# Varying a minibinder against a C-type cytochrome

The target was a C-type cytochrome from Pseudomonadota.

Target sequence: MKRFTQAILTAALCSSLPALADATDAVARGRYLVEVADCNGCHTAGFAESGGAVPEADRLTGMNVGFSGPWGVSYPANLRLSAAGMSERDWLARARAGGLPPMPWPALKAMSDTDLRAIYAYLRALGPAGVAAPGALPPGAPIPTAHFVFVPQPPTRVASAAGKH

Starting binder sequence: GKPLKPSDILQAMVYARLRFWEEPGFTIEEGLRFRRAFRYIMEKYKDNEEIDLDKFAEEVIEYYRSH

Structure prediction before any mutation:
Amino acid sequence: MKRFTQAILTAALCSSLPALADATDAVARGRYLVEVADCNGCHTAGFAESGGAVPEADRLTGMNVGFSGPWGVSYPANLRLSAAGMSERDWLARARAGGLPPMPWPALKAMSDTDLRAIYAYLRALGPAGVAAPGALPPGAPIPTAHFVFVPQPPTRVASAAGKH
Amino acid sequence: GKPLKPSDILQAMVYARLRFWEEPGFTIEEGLRFRRAFRYIMEKYKDNEEIDLDKFAEEVIEYYRSH
């Protein structure tokens, strides 16, 4: 009779599964939306360059590479720090308020509240990581970081073979 | 020749994405279609030392419109 000493850990099964399942569903939806919207392309350092070979734990922490244009300079935000520092209501309000290029703010404004909440839930589940991206700079400000310049160029003139007068 | 630098790939992606945002009927869920178009056209440039950003973006958008 050597069957007693086995501790049955069934007591750990009494949790509120429906509430946990609802949070998990929102997180899974948020992960999917981040993928199809390709948020990692700009908000995860090395993601575009490596073809996506960045561990999930290191994703969505923004970049300190600026995107310079007529708007000044914008930086891909550290979304994990942003979500950790905002209420869900403030997250929705931020998405509706708009911002600078190249982020597609009109597309974010068009997302449903449910989907914006799902992205928030995913970012909160990842938790805070990394450091804040630099704040935007106005046009003409000195740029202290590496940056790309997105300035409209004049049309490239295709020379006529015949040189017309 | 020399492979493209990681910074060239990122710049080309962001530049083409700026043009893509201007497409009529754009929605956030179209990001995956853009990524497919970007990857397809970038393959043509993988052995180049430089990318003409305007030409590259035009090719990405044309592919997107037709696929």
């Amino acid at each position: 009779m050597k069957r007693f000493t086995q501790a049955i850990l069934t007591a750990a099964l009494c949790s509120s599964l429906p509430a946990l399942a609802d949070a998990t569903d929102a997180v899974a939806r948020g992960r999917y939306l981040v993928e199809v919207a390709d948020c990692n392309g700009c908000h995860t350092a090395g993601f575009a360059e490596s073809g996506g070979a960045v561990p999930e734990a290191d994703r969505l922490t923004g970049m300190n590479v600026g995107f310079s244009g007529p708007w000044g300079v914008s930086y891909p935000a550290n979304l994990r720090l942003s979500a950790a520092g905002m209420s869900e209501r403030d997250w929705l309000a931020r998405a509706r308020a708009g911002g600078l290029p190249p982020m597609p703010w009109p597309a974010l404004k068009a997302m449903s509240d449910t989907d914006l909440r799902a992205i928030y839930a995913y970012l909160r589940a990842l938790g805070p990581a990394g450091v804040a991206a630099p704040g935007a700079l106005p046009p003409g400000a000195p740029i202290p970081t590496a940056h790309f310049v997105f300035v409209p160029q004049p049309p490239t003139r295709v020379a006529s073979a015949a040189g017309k007068h | 020749g020399k492979p493209l630098k990681p910074s060239d790939i990122l710049q080309a992606m962001v530049y083409a994405r700026l043009r893509f945002w201007e497409e009529p009927g754009f929605t956030i869920e179209e990001g995956l279609r853009f990524r497919r178009a970007f990857r397809y056209i970038m393959e043509k440039y993988k052995d180049n030392e430089e990318i003409d950003l305007d030409k590259f973006a035009e090719e990405v958008i044309e592919y997107y419109r037709s696929h």

All structures here were modeled, and every effect on binding is a computed estimate that no experiment has tested.

Trial 1. F26V/G31I was predicted to bind more weakly than the starting design, which remained the reference. The binder's loop residue Phe26 had rested against target Pro104 and Ala107, while Gly31 in helix 2 made a backbone hydrogen bond with target Val36. The variant could not be placed reliably. Isoleucine may have crowded that close approach, but either change could have been responsible.

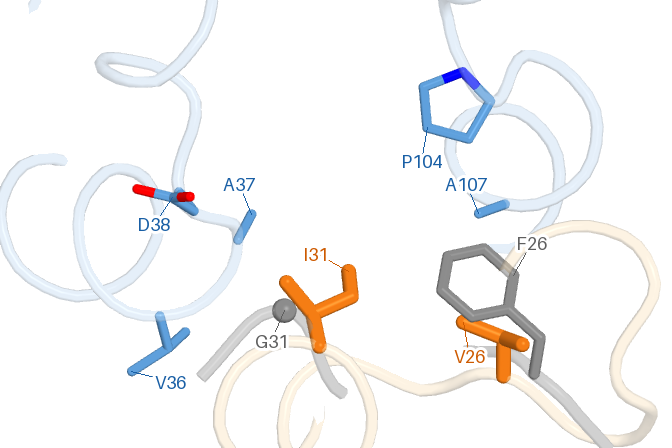
F26V/G31I overlaid on the earlier pose near target Val36, Pro104 and Ala107, with old side chains gray, new ones orange and target residues blue. The close-ups each come from a single predicted structure, whose polar contacts are dashed; the discussion ignores those that don't recur across predictions.

Trial 2. With Y15R/R35L, predicted affinity decreased sharply. Binder Tyr15 in helix 1 had lain against target Phe150, and Arg35 in helix 2 had formed salt bridges with target Glu35 and Asp38. No dependable binding mode emerged. Giving up an aromatic contact, a complementary charge or both could explain the loss.

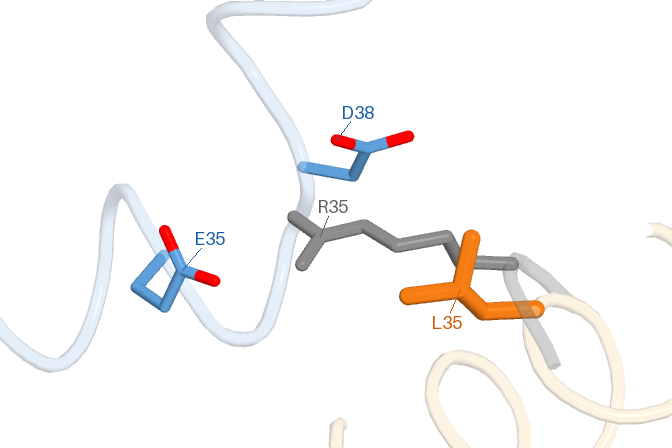
R35L superimposed on the earlier pose beside target Glu35 and Asp38.

Trial 3. M13Y outperformed the reference in silico and took its place. Methionine in helix 1 had touched target Gly41 and Ala48. Tyrosine kept those contacts, reached target Cys42 and hydrogen-bonded to Asp38, although binder Arg17 stopped packing against that aspartate. A ring tipped with a hydroxyl seemed to suit a patch of small residues bordered by an acid.

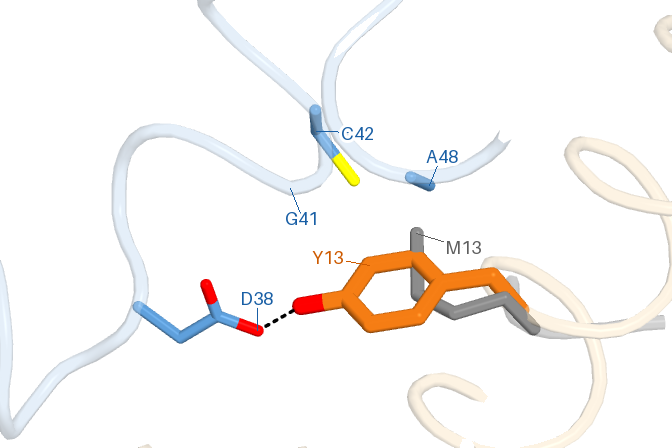
M13Y with target Asp38, Gly41, Cys42 and Ala48.

Trial 4. L18W was disfavored by the calculation. Leucine in helix 1 had nestled against target Trp71, Pro102 and Phe150. Tryptophan also reached Val151 and Pro152, but the binder shifted, and its Ile28 lost contact with target Ala37 and Met111. The larger ring apparently gained local packing at the expense of helix 2.

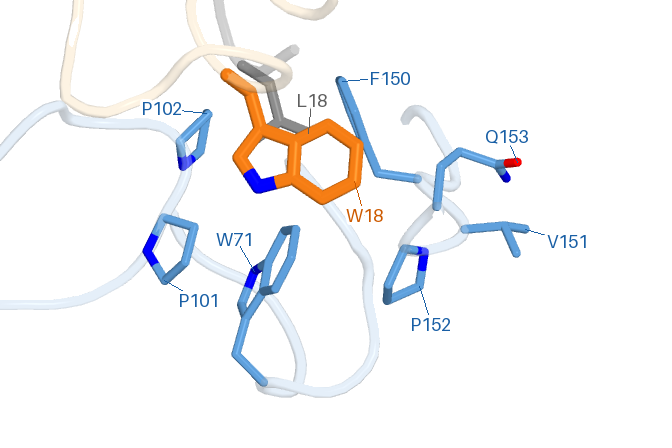
L18W among target Trp71, Pro102, Phe150, Val151 and Pro152.

Trial 5. The V14E variant was expected to be a much weaker binder. Valine in helix 1 had sat against target Phe67, Pro102 and Phe150, and the variant's position on the target was uncertain. Burying a carboxylate among those nonpolar rings would probably strip away its water without supplying a partner.

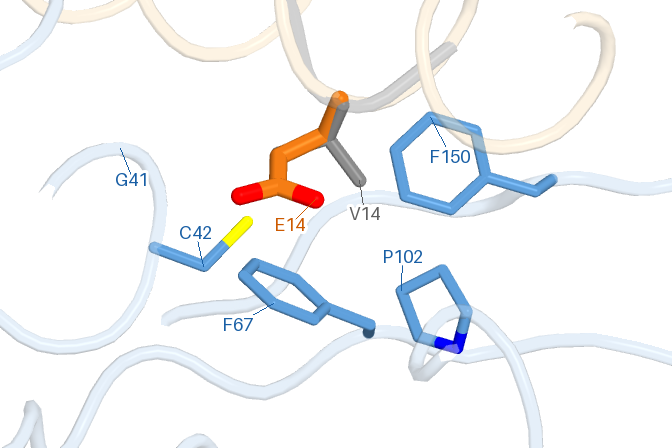
V14E laid onto the earlier pose near target Phe67, Pro102 and Phe150.

Trial 6. P6N underperformed by a wide margin in silico. Both proline and asparagine, near the start of helix 1, touched target Glu49, so the contacts did not explain the result. Proline's rigidity may have helped set the beginning of the helix.

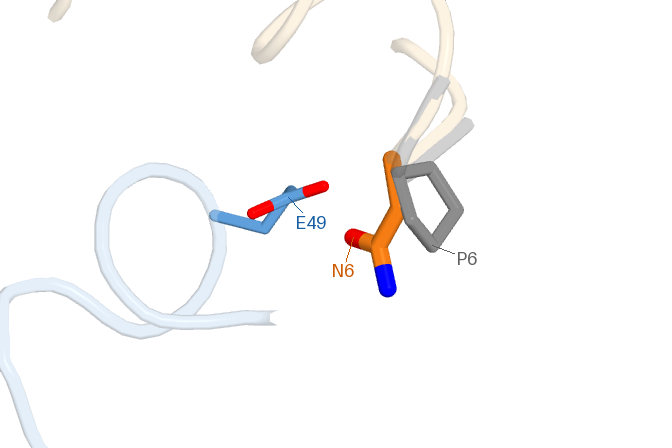
P6N next to target Glu49.

Trial 7. G31D caused a large decrease in predicted affinity. Glycine had brought helix 2 near enough for a backbone hydrogen bond with target Val36, whereas aspartate gave no trustworthy complex. There was probably little room for a side chain, consistent with trial 1, and nearby target acids may have added repulsion.

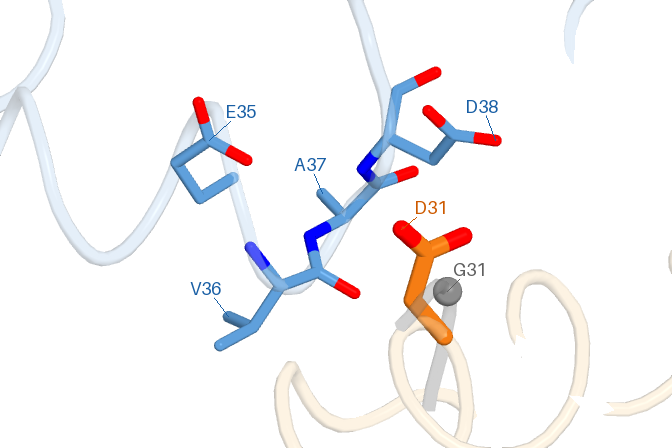
G31D overlaid on the earlier pose beside target Glu35, Val36, Ala37 and Asp38.

Trial 8. R39T left predicted affinity about the same and was not kept. Arginine in helix 2 had leaned on target Gly51, while threonine made no lasting contact. That interaction appeared to contribute little.

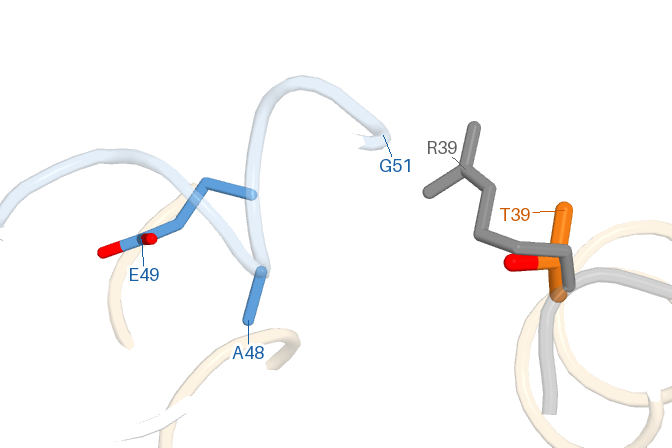
R39T near target Ala48, Glu49 and Gly51.

Trial 9. V14A/R39H was predicted to bind far more weakly, and its placement was unreliable. Binder Val14 had met target Phe67, Pro102 and Phe150, and Arg39 had touched target Gly51. Since position 39 had tolerated threonine, the likelier cause was alanine underfilling the hydrophobic patch, though neither change was tested alone.

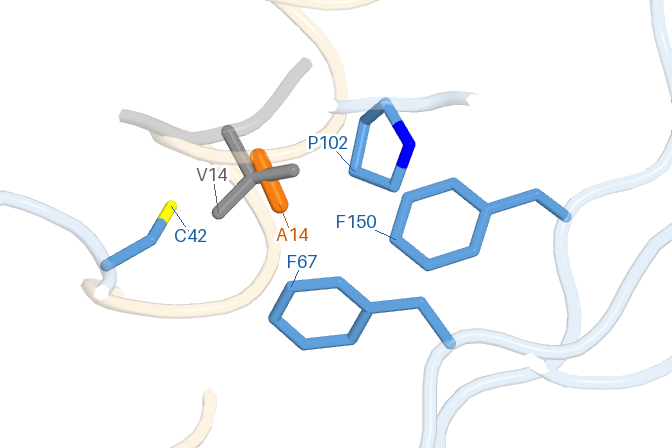
V14A with target Cys42, Phe67, Pro102 and Phe150.

Trial 10. The calculation disfavored I28V/L32V, which shortened both side chains in helix 2. Binder Ile28 had fitted against target Ala37, Ala107 and Met111, but valine only grazed Leu33 and Val36. Binder Val32 still touched target Val36, though no longer Glu35. The backbone hydrogen bonds from binder positions 31 and 32 to Val36 vanished, as did the salt bridge from binder Arg35 to target Asp38. Together, the smaller residues seemed to unseat the helix.

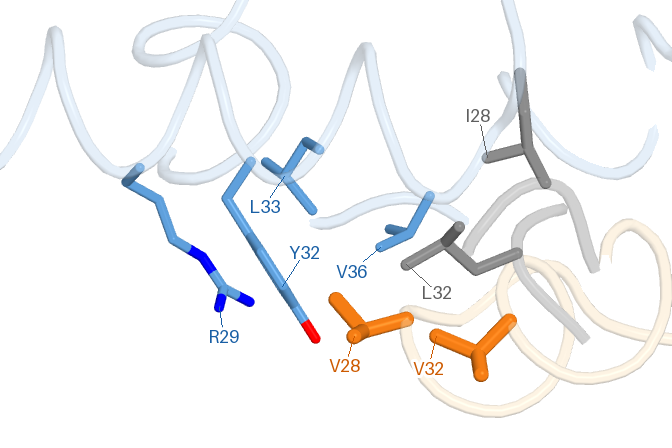
I28V/L32V near target Arg29, Tyr32, Leu33 and Val36, with the old binder laid onto the new pose.

Trial 11. For Q11A, predicted affinity decreased steeply. Glutamine in helix 1 had stretched along target Phe148 and Phe150, and the alanine variant found no convincing binding mode. A polar side chain can still offer useful packing surface, and a methyl group was probably too short to replace it.

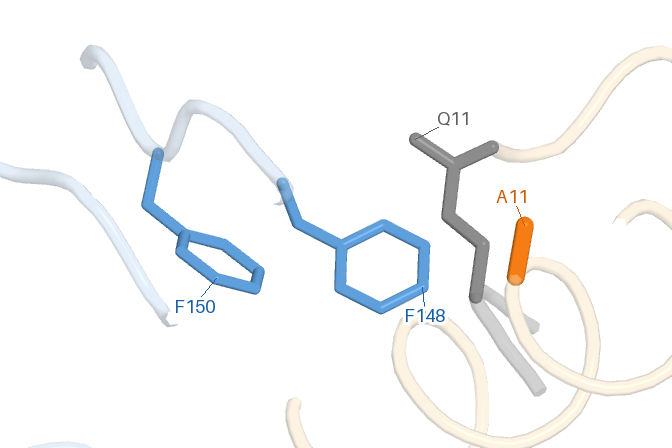
Q11A beside target Phe148 and Phe150.

Trial 12. W21N/E29R was predicted to bind much more tightly and became the reference. In helix 1, Asn21 preserved tryptophan's contact with target Pro104 and added a hydrogen bond to the backbone of Pro102. In helix 2, Glu29 had touched target Leu33 and sat near the like-charged Asp115. Arginine instead met Val36 and formed a salt bridge with Asp115, despite lying close to the target's own Arg29. Binder Phe26 also regained contact with target Pro104 and Ala107. Either change, or both, could have driven the gain.

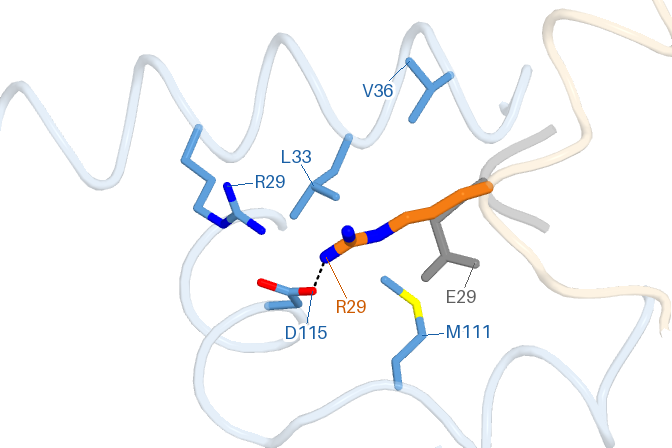
E29R among target Arg29, Leu33, Val36, Met111 and Asp115.

Trial 13. S7F/G31F was strongly disfavored by the calculation. Binder Ser7 in helix 1 had touched target Phe148, and Gly31 had hydrogen-bonded to the backbone of target Val36. The variant had no reliable fit. A ring in the tight space at position 31 was the likely problem, given trial 7, although S7F may have contributed.

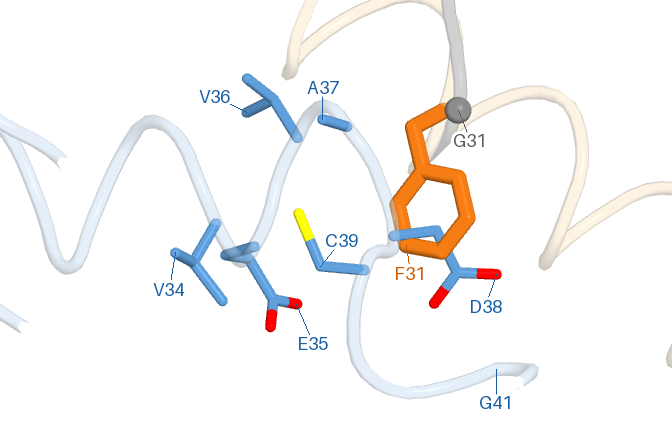
G31F superimposed on the earlier pose near target Glu35, Val36, Ala37 and Asp38.

Trial 14. Predicted affinity increased with E30D/L32I, and both helix 2 changes were carried forward. Binder residue 30 only brushed target Val36 before and after, while Ile32 retained leucine's packing and backbone hydrogen bond with that valine. Binder Arg35 lost a contact with target Phe47. These contacts offered no clear reason for the gain.

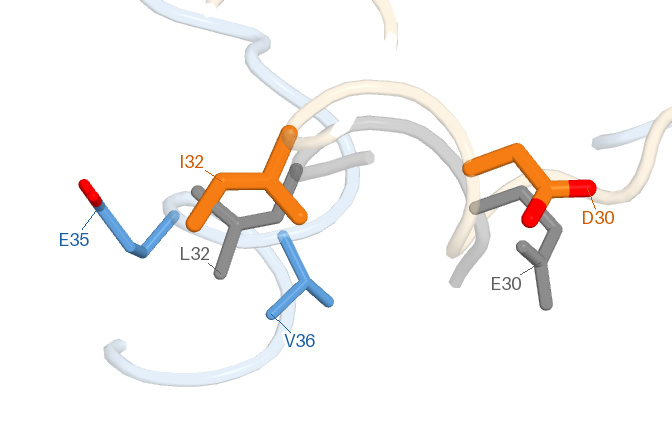
E30D/L32I beside target Glu35 and Val36.

Trial 15. R17E was expected to make a far weaker binder. Arginine in helix 1 had donated a hydrogen bond to the backbone of target Ala37, and the variant could not be positioned with confidence. Glutamate cannot donate that bond, and its charge was probably unwelcome near target Asp38.

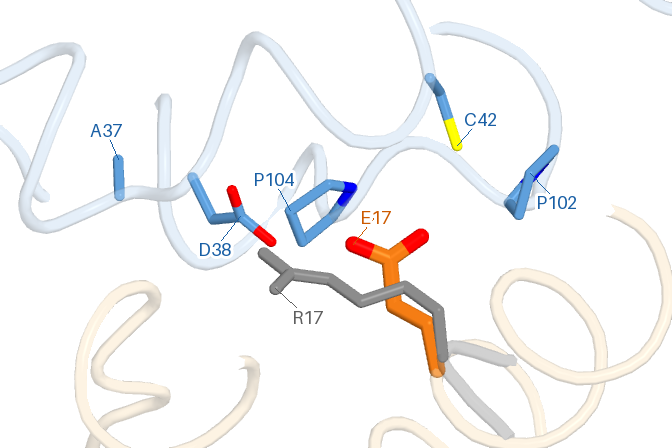
R17E overlaid on the earlier pose near target Ala37, Asp38 and Cys42.

Trial 16. R19N performed about as well as the reference in silico and was not adopted. Neither side chain at this helix 1 position held steady contact with the target, which probably explained the tolerance. Elsewhere, binder Arg17 traded its bond to target Ala37 for a salt bridge with Asp38, and binder Asp54 lost touch with target Gln153.

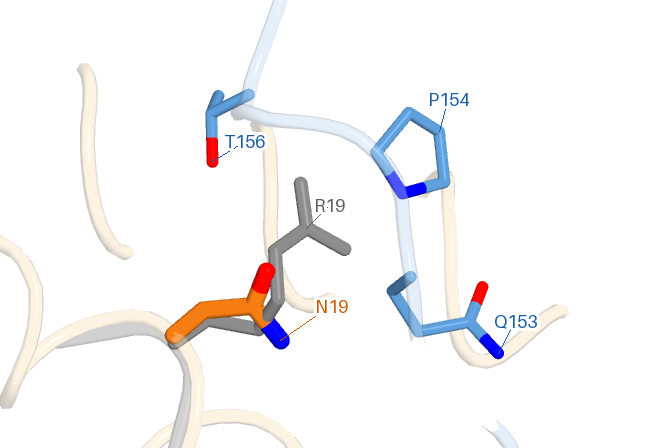
R19N with target Gln153, Pro154 and Thr156.

Trial 17. With R29S/E62R, predicted affinity was essentially unchanged, and the reference stood. Binder Ser29 still touched target Val36 but lost both the salt bridge to Asp115 and the like-charge encounter with target Arg29. In helix 3, position 62 made no steady contact either way, and Asp54 parted from target Gln153. Arginine's attraction and repulsion may have roughly canceled, suggesting that trial 12 owed more to Asn21 or to removing glutamate than to the salt bridge.

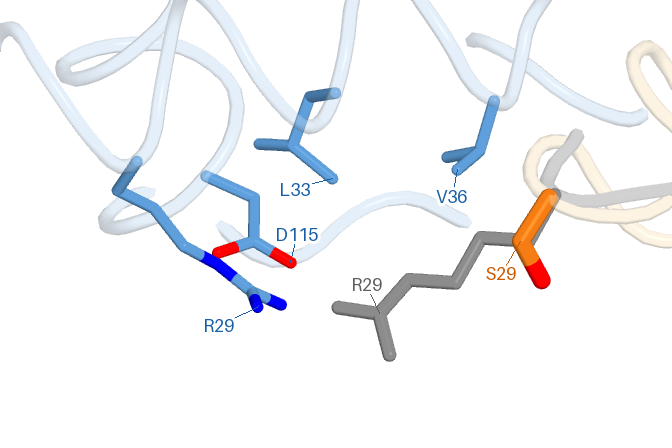
R29S near target Arg29, Leu33, Val36 and Asp115.

Trial 18. F26V was favored by the calculation and entered the reference. Phenylalanine in the loop had lain against target Pro104 and Ala107, whereas valine only skimmed Ala107, so the contacts did not account for the improvement. The result pointed to G31I as the trouble in trial 1, although other binder residues had changed since then.

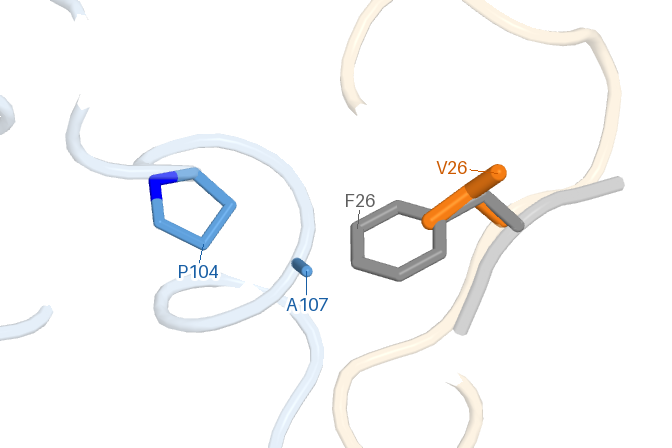
F26V beside target Pro104 and Ala107.

Trial 19. D30M/R35H underperformed the reference in silico. In helix 2, residue 30 remained in only glancing contact with target Val36. Binder His35 hydrogen-bonded to target Asp38 and touched Phe47, but lacked arginine's salt bridges with Glu35 and Asp38. Losing that charge was the more plausible cause, even though binder Arg17 gained a salt bridge with Asp38, but the changes were not separated.

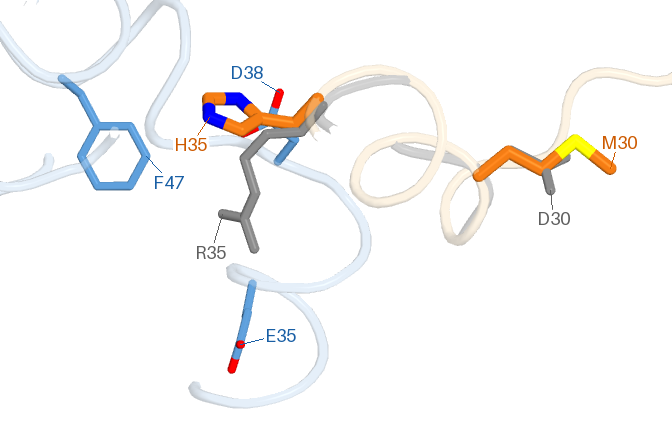
D30M/R35H with target Glu35, Asp38 and Phe47.

The best design overall came from trial 18. It carried M13Y/W21N/F26V/E29R/E30D/L32I and was predicted to bind much more tightly than the start.

Final binder sequence: GKPLKPSDILQAYVYARLRFNEEPGVTIRDGIRFRRAFRYIMEKYKDNEEIDLDKFAEEVIEYYRSH

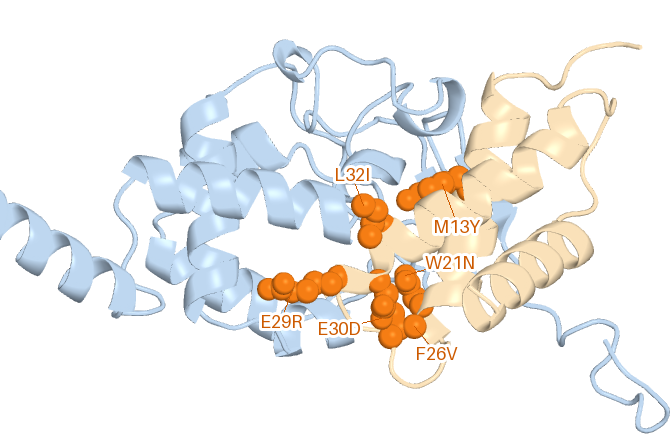
The final complex, with the target pale blue, the binder pale orange and side chains that differ from the start as orange spheres.

Against this target, the predictions favored a first helix that covered the nonpolar surface around target Phe67, Pro102, Phe148 and Phe150 with side chains of matching size: Gln11, Val14 and Leu18, alongside Leu10 and Tyr15. They also favored binder Pro6, and hydrogen bond donors at Tyr13, Arg17 and probably Asn21, facing target Asp38 and the backbones of Ala37 and Pro102.

In helix 2, the preferred combination had glycine at 31 for a close approach to target Val36, isoleucines at 28 and 32, and arginine at 35 opposite target Glu35 and Asp38. Arginine or serine served at binder position 29, valine was preferred to phenylalanine at loop position 26, and positions 19, 39 and 62 appeared more forgiving. The calculations argued against acids at binder positions 14 and 17, side chains at 31, tryptophan at 18, and trimming Gln11 or, less certainly, Val14 and the pair at 28 and 32.